# Substitutions in a minibinder against a cyanobacterial thioesterase-like protein

The target was a fluoroacetyl-CoA-specific thioesterase-like domain-containing protein from Cyanophyceae, possibly a single domain of it. Its binding site comprised a β-strand, nearby loops and one face of a helix. All structures and effects on binding described here were predicted by computation, not measured.

Target sequence: MKPVPLGTLGTWQGILGPEQTAEALGNPGVKVIGSPALLTLIERCSHTTLQPFYEPEEAAVGIRFALEHRSAAVAGDPLQMRVEVVAVEGRRIQFQVEITQQERLVMQGSYTCLVVDLPRFLARYGLTAEDPSRCSSCSR

Starting sequence of the 77-residue minibinder: GLEMFSVPYGDNVLVDIINPFEDEDGYHEESVQFEAPKSAREQIEAAIAEFLRKYGLKMTKEQAEAFAADAMRQYAQ

Predicted complex (target, then binder):
């Protein structure tokens, strides 16, 4: 892992659809964006922000969420996310997270991940690269 | 729907614009990735925010593709 400066800022913008509501994700009648969709976005944005700092075969795995779901987000409206590196302890990276929609604070808190050598990490659990039938070069 | 990531990359920013879609053959992603000057970051973020506000869920695949291509032409180094 290359050195990651404190204050490294990644952003994401997009529109979530009806398939990402709490209802669609298994909470009947709850037609606002579900927390699982927001957690997925937090990981995607945080790991994308780290991608330029990886050495070959490195990846990030999530180890902690500490988040407050302050208000609901709705499908169809623009959603914004900011993730900022606030602590680095070896390969452990902590982000401050903020999600907004139409200037409404949807979610805030922290996300912590670990940058790992992926083959070594998988081997600890008796795994290799998934779906080798596609070959290792297909991951690029 | 159309997504954009913006991350620091040396003296620049790395922008990744992703247009996921699903058809009878399954899930697909089309993406455009480019470097832009760090000074352009706010301008690019404002452009996609305006685009998303204008089209929302009514956005066609062709509109998303055109936005991504125009953003790369206008902002890429």
């Amino acid at each position: 892992m290359k050195p990651v400066p404190l204050g490294t800022l990644g952003t994401w913008q997009g529109i979530l659809g009806p398939e990402q509501t709490a209802e669609a994700l298994g909470n009947p009648g709850v037609k606002v964006i579900g927390s699982p969709a927001l957690l997925t976005l937090i990981e995607r944005c945080s790991h994308t922000t780290l991608q330029p700092f990886y050495e070959p075969e490195e990846a990030a795995v999530g180890i902690r969420f500490a988040l407050e779901h302050r208000s609901a987000a709705v499908a169809g409206d623009p959603l914004q996310m900011r993730v900022e590196v606030v602590a680095v302890e070896g390969r452990r990276i902590q982000f401050q997270v903020e999600i907004t929609q139409q200037e409404r604070l949807v979610m805030q808190g922290s996300y912590t991940c670990l940058v790992v050598d992926l083959p070594r990490f998988l081997a600890r659990y008796g795994l290799t690269a998934e779906d080798p039938s596609r070959c290792s070069s297909c991951s690029r | 729907g159309l997504e954009m990531f913006s991350v620091p990359y040396g003296d620049n920013v790395l922008v990744d614009i992703i247009n996921p879609f699903e058809d009878e053959d399954g899930y697909h992603e089309e993406s455009v990735q480019f470097e832009a000057p760090k000074s352009a970051r706010e301008q690019i973020e404002a452009a996609i925010a305006e685009f998303l506000r204008k089209y929302g869920l009514k956005m066609t695949k062709e509109q998303a593709e055109a936005f991504a291509a125009d953003a790369m032409r206008q902002y890429a180094q």

Each trial altered the parent sequence, meaning the best design so far, and was judged against it.

## The paired strands

Trial 1 combined S6I and I48F. S6, in the binder's first strand, paired with the backbone of target T11, while I48, in its first helix, rested against target Q13. Predicted affinity decreased sharply. The backbone pairing survived, but F48 made no lasting contact and the binder shifted, bringing its F67 against target Q13 and G14. Added bulk at either position may have displaced it.

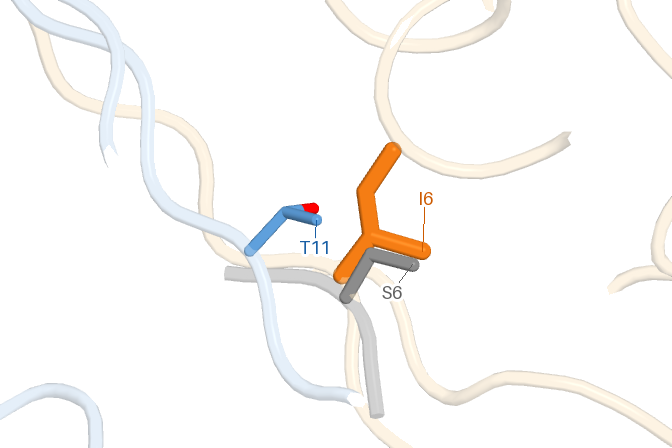
S6I beside target T11, with the old side chain gray, the new one orange and target residues blue. Only one of the repeated predictions is pictured each time, with dashes for its possible hydrogen bonds; some don't hold up in repeat predictions, and the text doesn't count them.

Trial 2 joined S6L to P8N, replacing a proline that lay against target T8 and L9. The pair was predicted to be severely damaging. No reliable binding arrangement emerged, leaving no contacts to interpret.

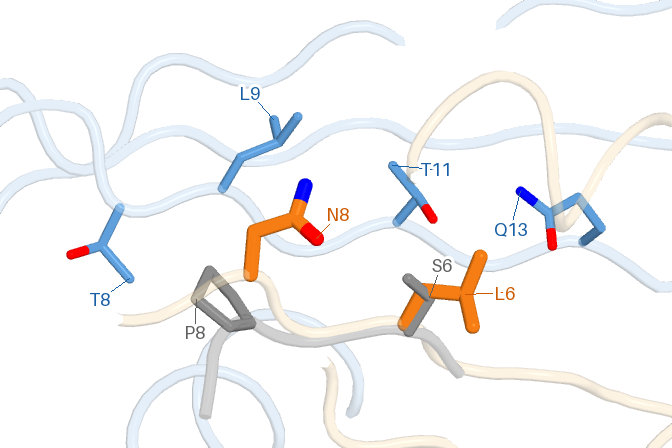
P8N and S6L with target T8, L9, T11 and Q13.

Trial 3 replaced the same proline through P8D and added N19Y at a second-strand position without stable target contact. The design greatly outperformed the start in silico and became the parent sequence. D8 kept the proline's contacts and hydrogen-bonded to the backbone of target L9. Binder S6 also gained a hydrogen bond to target T11, and binder E45 a salt bridge to target R82. Unlike proline, aspartate has a backbone NH, which plausibly extended the strand pairing, although neither substitution was tested alone.

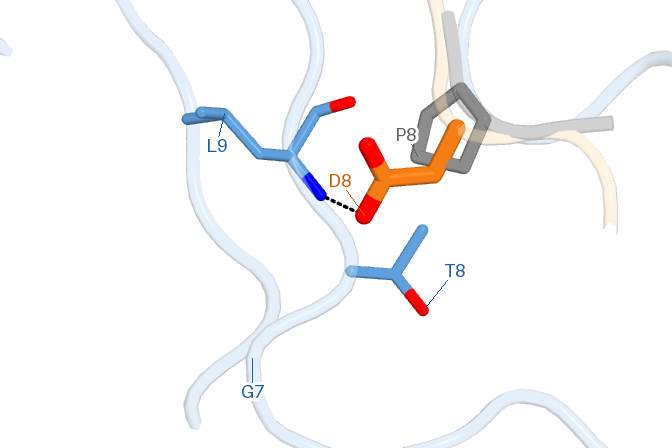
P8D with target G7, T8 and L9.

## Side chains along and around the strand pair

In trial 4, F5H altered a first-strand ring nestled among target W12, R44, C45 and T48, and L52N altered a helix residue touching target Q13, G14, I15 and P78. Together they were predicted to diminish binding. H5 hydrogen-bonded to target C45 and T49 but left W12, and N52 reached only I15. Polar side chains probably covered these patches less well.

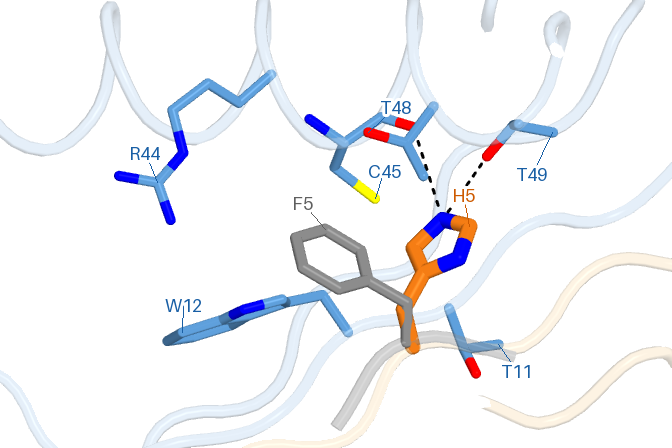
F5H among target W12, R44, C45, T48 and T49.

Trial 5 introduced M4K and S6I, at residues paired with the backbones of target Q13 and T11, respectively. Predicted affinity decreased steeply. Both pairings persisted, but the serine's side-chain hydrogen bond disappeared, as did the salt bridge from binder E45. Backbone pairing alone was apparently insufficient.

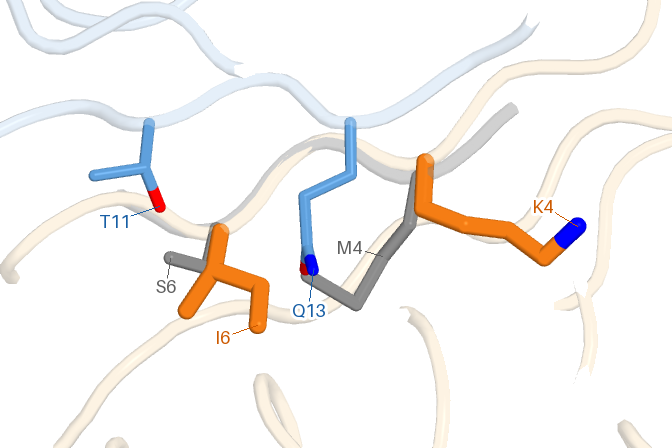
S6I and M4K opposite target T11 and Q13.

Trial 6 tested L2F and E45N. Binder L2 only grazed target Q13 through I15, whereas E45, in the first helix, bonded to target T11, Q13 and R82. The pair was predicted to be tolerated, and the parent sequence stayed. F2 remained peripheral, and N45 kept only the backbone hydrogen bond to Q13. New contacts from binder V7, Y9 and L14 to the target's P52 and F53 patch may have compensated.

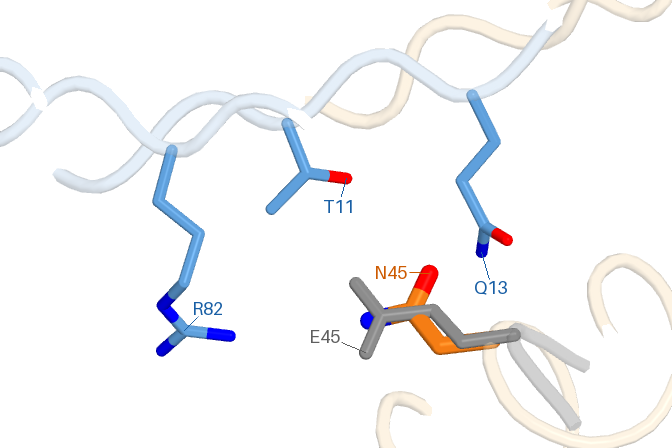
E45N with target T11, Q13 and R82.

Trial 7 combined R41V and L57P. Helix residue R41 lay against target L9 and hydrogen-bonded to its backbone, while loop residue L57 touched target I15. The design heavily underperformed in silico. V41 lost steady contact, P57 merely brushed target G76, and binder D8 and E45 each lost a hydrogen bond. Valine was probably too short to replace arginine, though proline may also have strained the loop.

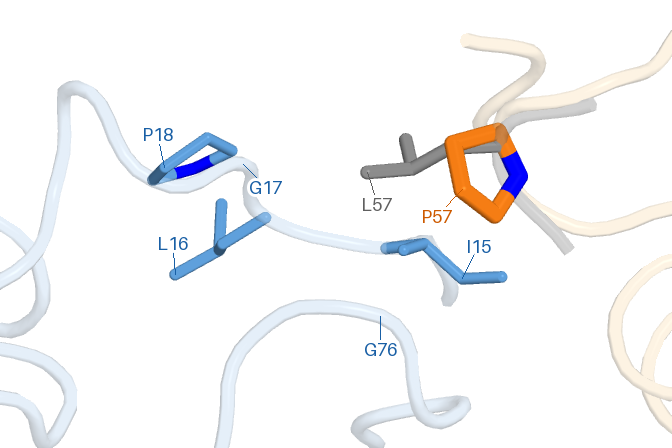
L57P near target I15 through P18 and G76.

Trial 8 made S6A and D8T, at residues hydrogen-bonded to target T11 and L9, respectively. These were predicted to diminish binding greatly. The binder could not be placed with confidence, so the structural cause remained unclear.

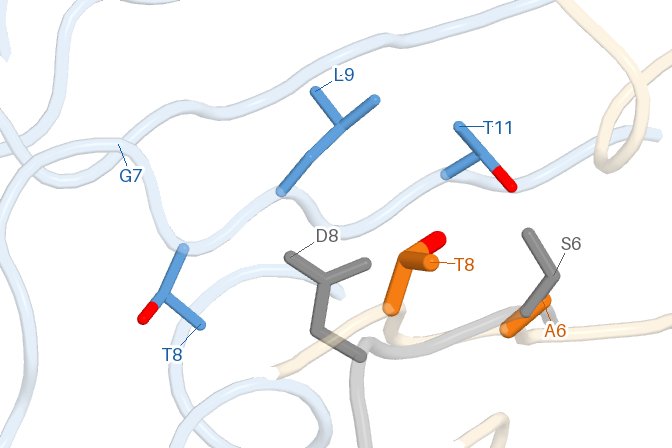
D8T and S6A with target G7, T8, L9 and T11.

## The hydrophobic patches

Trial 9 paired E45Q, at the salt bridge to target R82, with L52Y, on the patch around target I15 and P78. Predicted affinity was essentially unchanged, and neither was kept. Q45 simply leaned on target Q13, while Y52 covered G14, I15 and P78 and hydrogen-bonded to the G14 backbone. This bond, with added contacts around target P52, may have offset the lost glutamate interactions.

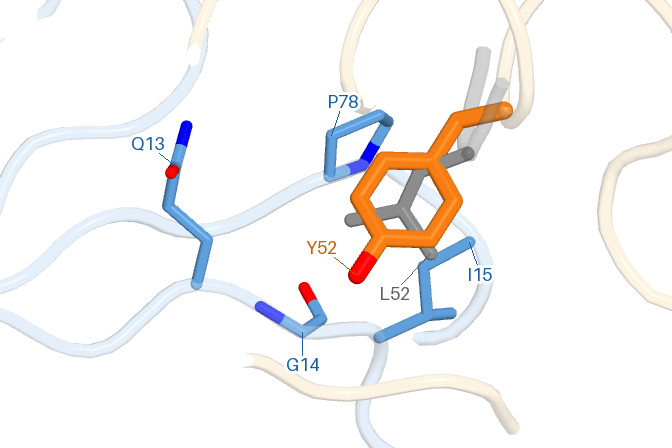
L52Y against target Q13, G14, I15 and P78.

In trial 10, F5Y added a hydroxyl to the ring between target W12 and the target helix, and E29F changed a third-strand residue without lasting contact. The pair was predicted to be tolerated but was not carried forward. Y5 stayed against target W12, C45 and T48 and hydrogen-bonded to R44, suggesting that the site could accommodate either ring.

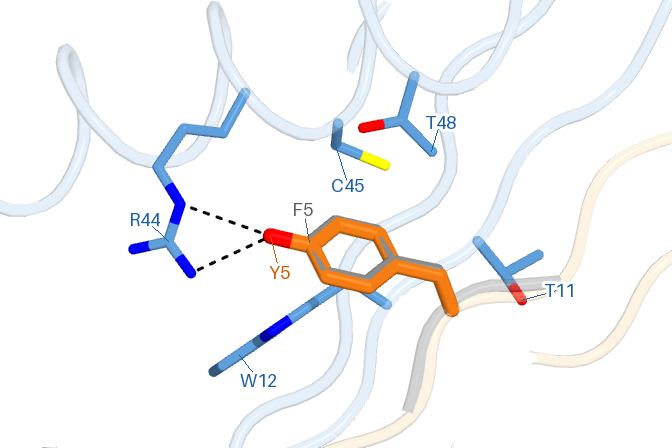
F5Y among target T11, W12, R44, C45 and T48.

Trial 11 removed that ring through F5V and changed the peripheral L2 through L2H. The combination was predicted to be highly damaging. H2 remained marginal, and V5 only skimmed target T11, W12 and T48. The likeliest cause was that valine could not fill the space left by phenylalanine.

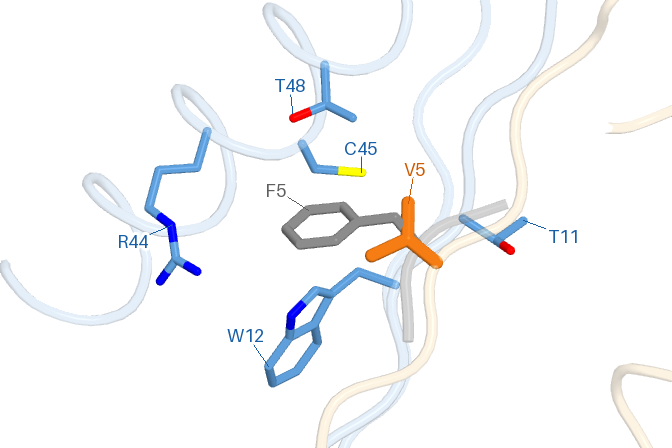
F5V with target T11, W12, R44, C45 and T48.

Trial 12 combined I18M, at a second-strand residue with no stable contact, and L52M, on the target's I15 patch. The design performed much like the parent sequence in silico and did not replace it. M18 grazed target R44, and M52 reproduced the leucine's contacts, as might be expected of a similarly sized nonpolar side chain.

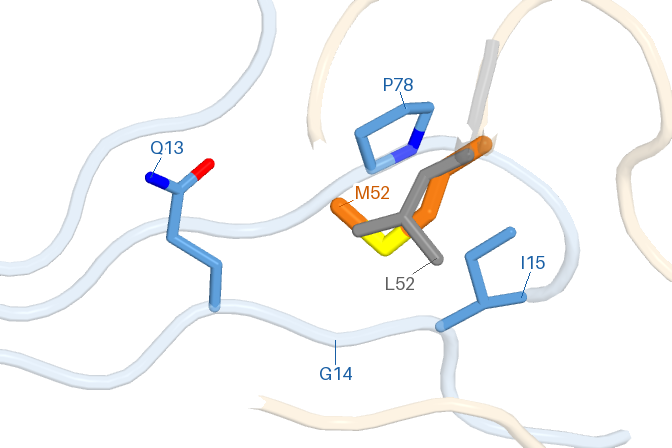
L52M against target Q13, G14, I15 and P78.

## Around target L9 and T11

Trial 13 applied R41Y to the arginine bonded to target L9, and L52V to the leucine spanning target Q13, G14, I15 and P78. Predicted affinity decreased markedly. Y41 scarcely reached target T11, V52 held only I15, and binder E45 lost its bond to T11. Both positions seemed to need more reach.

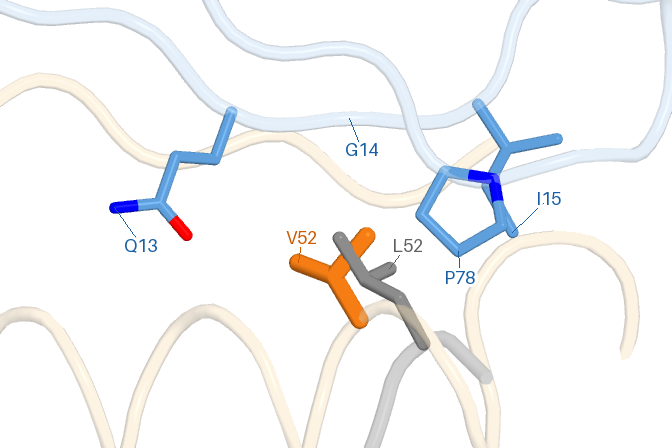
L52V with target Q13, G14, I15 and P78.

Trial 14 repeated R41Y alongside G56D, at a loop glycine in faint contact with target I15. The design substantially underperformed in silico. Y41 now hydrogen-bonded to target T11, but binder E45 no longer did, and D56 stayed peripheral. The new bond probably could not replace the arginine's hold on target L9, although losing a flexible glycine may also have mattered.

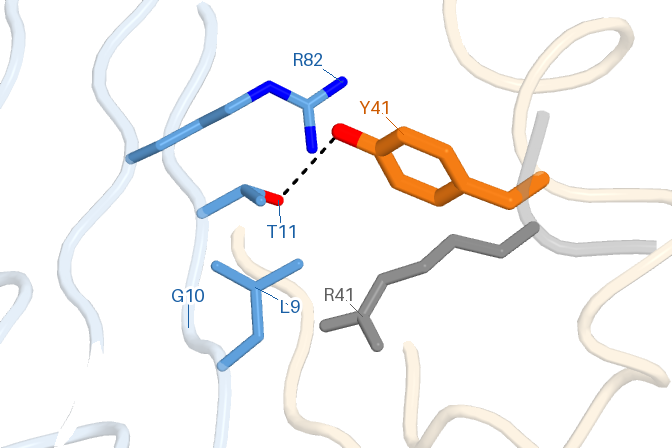
R41Y with target L9, G10, T11 and R82.

Trial 15 tested S6N, opposite target T11, with Y9F, against target P52. The pair was predicted to diminish binding strongly. F9 preserved its contact, whereas N6 retained only the backbone pairing, and binder E45 lost its salt bridge. Every design that replaced S6 had fared far worse, suggesting a need for its small hydroxyl side chain, though each carried another substitution.

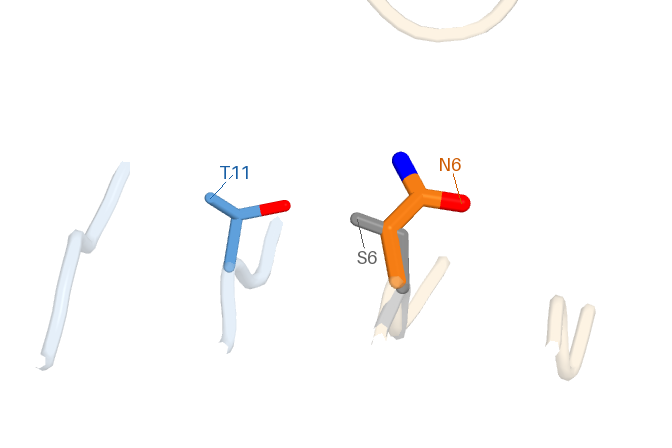
S6N opposite target T11.

## The first strand and its surrounding scaffold

Trial 16 revisited F5Y, beside target W12, with D70E, at a second-helix residue lacking steady target contact. Predicted affinity decreased greatly. Y5 made the same contacts as in trial 10, E70 made no stable ones, and binder V7 lost touch with target T48. The contrast with trial 10 pointed to the accompanying substitutions, but the contacts did not explain its size.

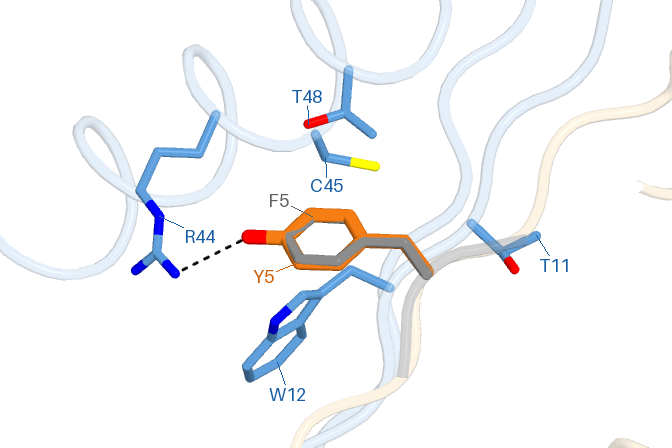
F5Y beside target T11, W12, R44, C45 and T48.

Trial 17 introduced P20E and S31T in the second and third strands, where neither residue consistently touched the target. The pair was predicted to be advantageous, and this design became the parent sequence. Neither new residue made steady contact, so the interface offered no explanation. Removing a strand proline and adding a strand-favoring threonine may have stabilized the binder's sheet.

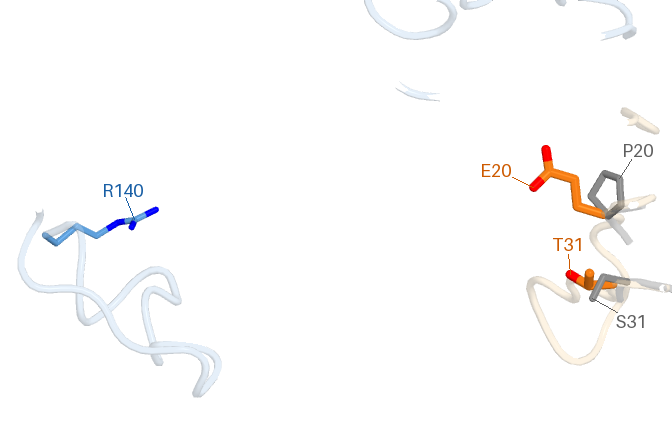
S31T and P20E with target R140.

Trial 18 combined L2T, at the fringe near target Q13 through I15, with R41L, at the contact with target L9. It underperformed the new parent sequence in silico. T2 remained marginal and L41 disengaged, plausibly because leucine lacks arginine's length and side-chain hydrogen-bond donors.

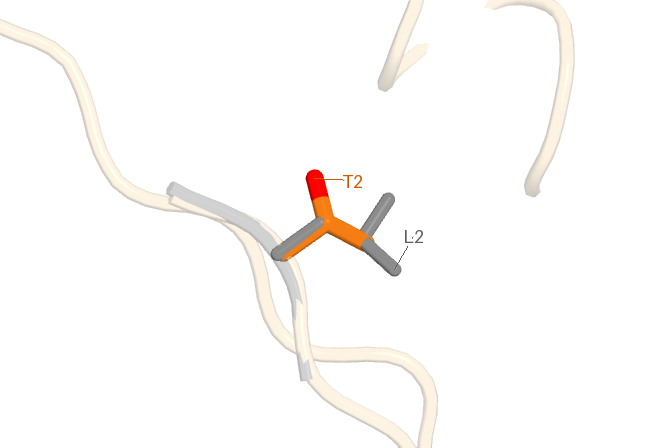
L2T, with no target residue near enough to be drawn.

Trial 19 made E3Q and R41H. Binder E3 lay against target W12, hydrogen-bonded to it and formed a salt bridge with target R44, while R41 held target L9. The pair was predicted to be damaging. Q3 kept the W12 interactions without the salt bridge, H41 only brushed target T11, and binder D8 lost a bond to L9. Either the lost charge pairing or the shorter reach could have been responsible.

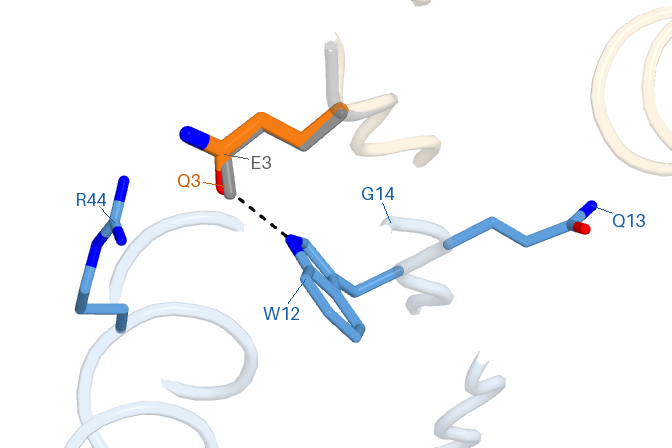
E3Q with target W12, Q13, G14 and R44.

## The interface as a whole

The best design came from trial 17. It carried P8D, N19Y, P20E and S31T, had a confidently predicted interface, and far outperformed the start in silico.

Final sequence: GLEMFSVDYGDNVLVDIIYEFEDEDGYHEETVQFEAPKSAREQIEAAIAEFLRKYGLKMTKEQAEAFAADAMRQYAQ

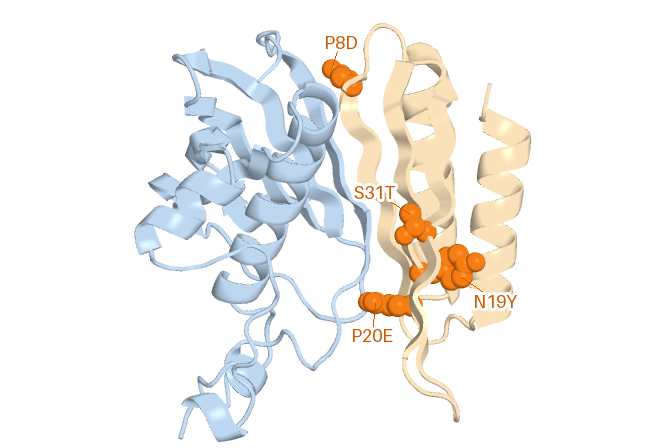
The final complex, with the target pale blue, the binder pale orange and side chains differing from the start as orange spheres.

The predictions favored a binder strand paired with target L9, T11 and Q13, with serine at binder position 6 and aspartate at 8. Along that strand, they favored glutamate at 3 facing target R44 and a six-membered aromatic ring at 5, most dependably phenylalanine, while V7 and Y9 covered the target helix. In the binder's first helix, they favored arginine at 41 to reach the target L9 backbone and a large, mostly nonpolar residue at 52 to span target I15 and P78. Position 45 appeared to accept neutral amides.

Because substitutions came in pairs, these preferences remained inferences. On that basis, the changes to avoid were replacing binder S6 or R41 and placing smaller side chains, whether polar or nonpolar, at binder positions 5 and 52.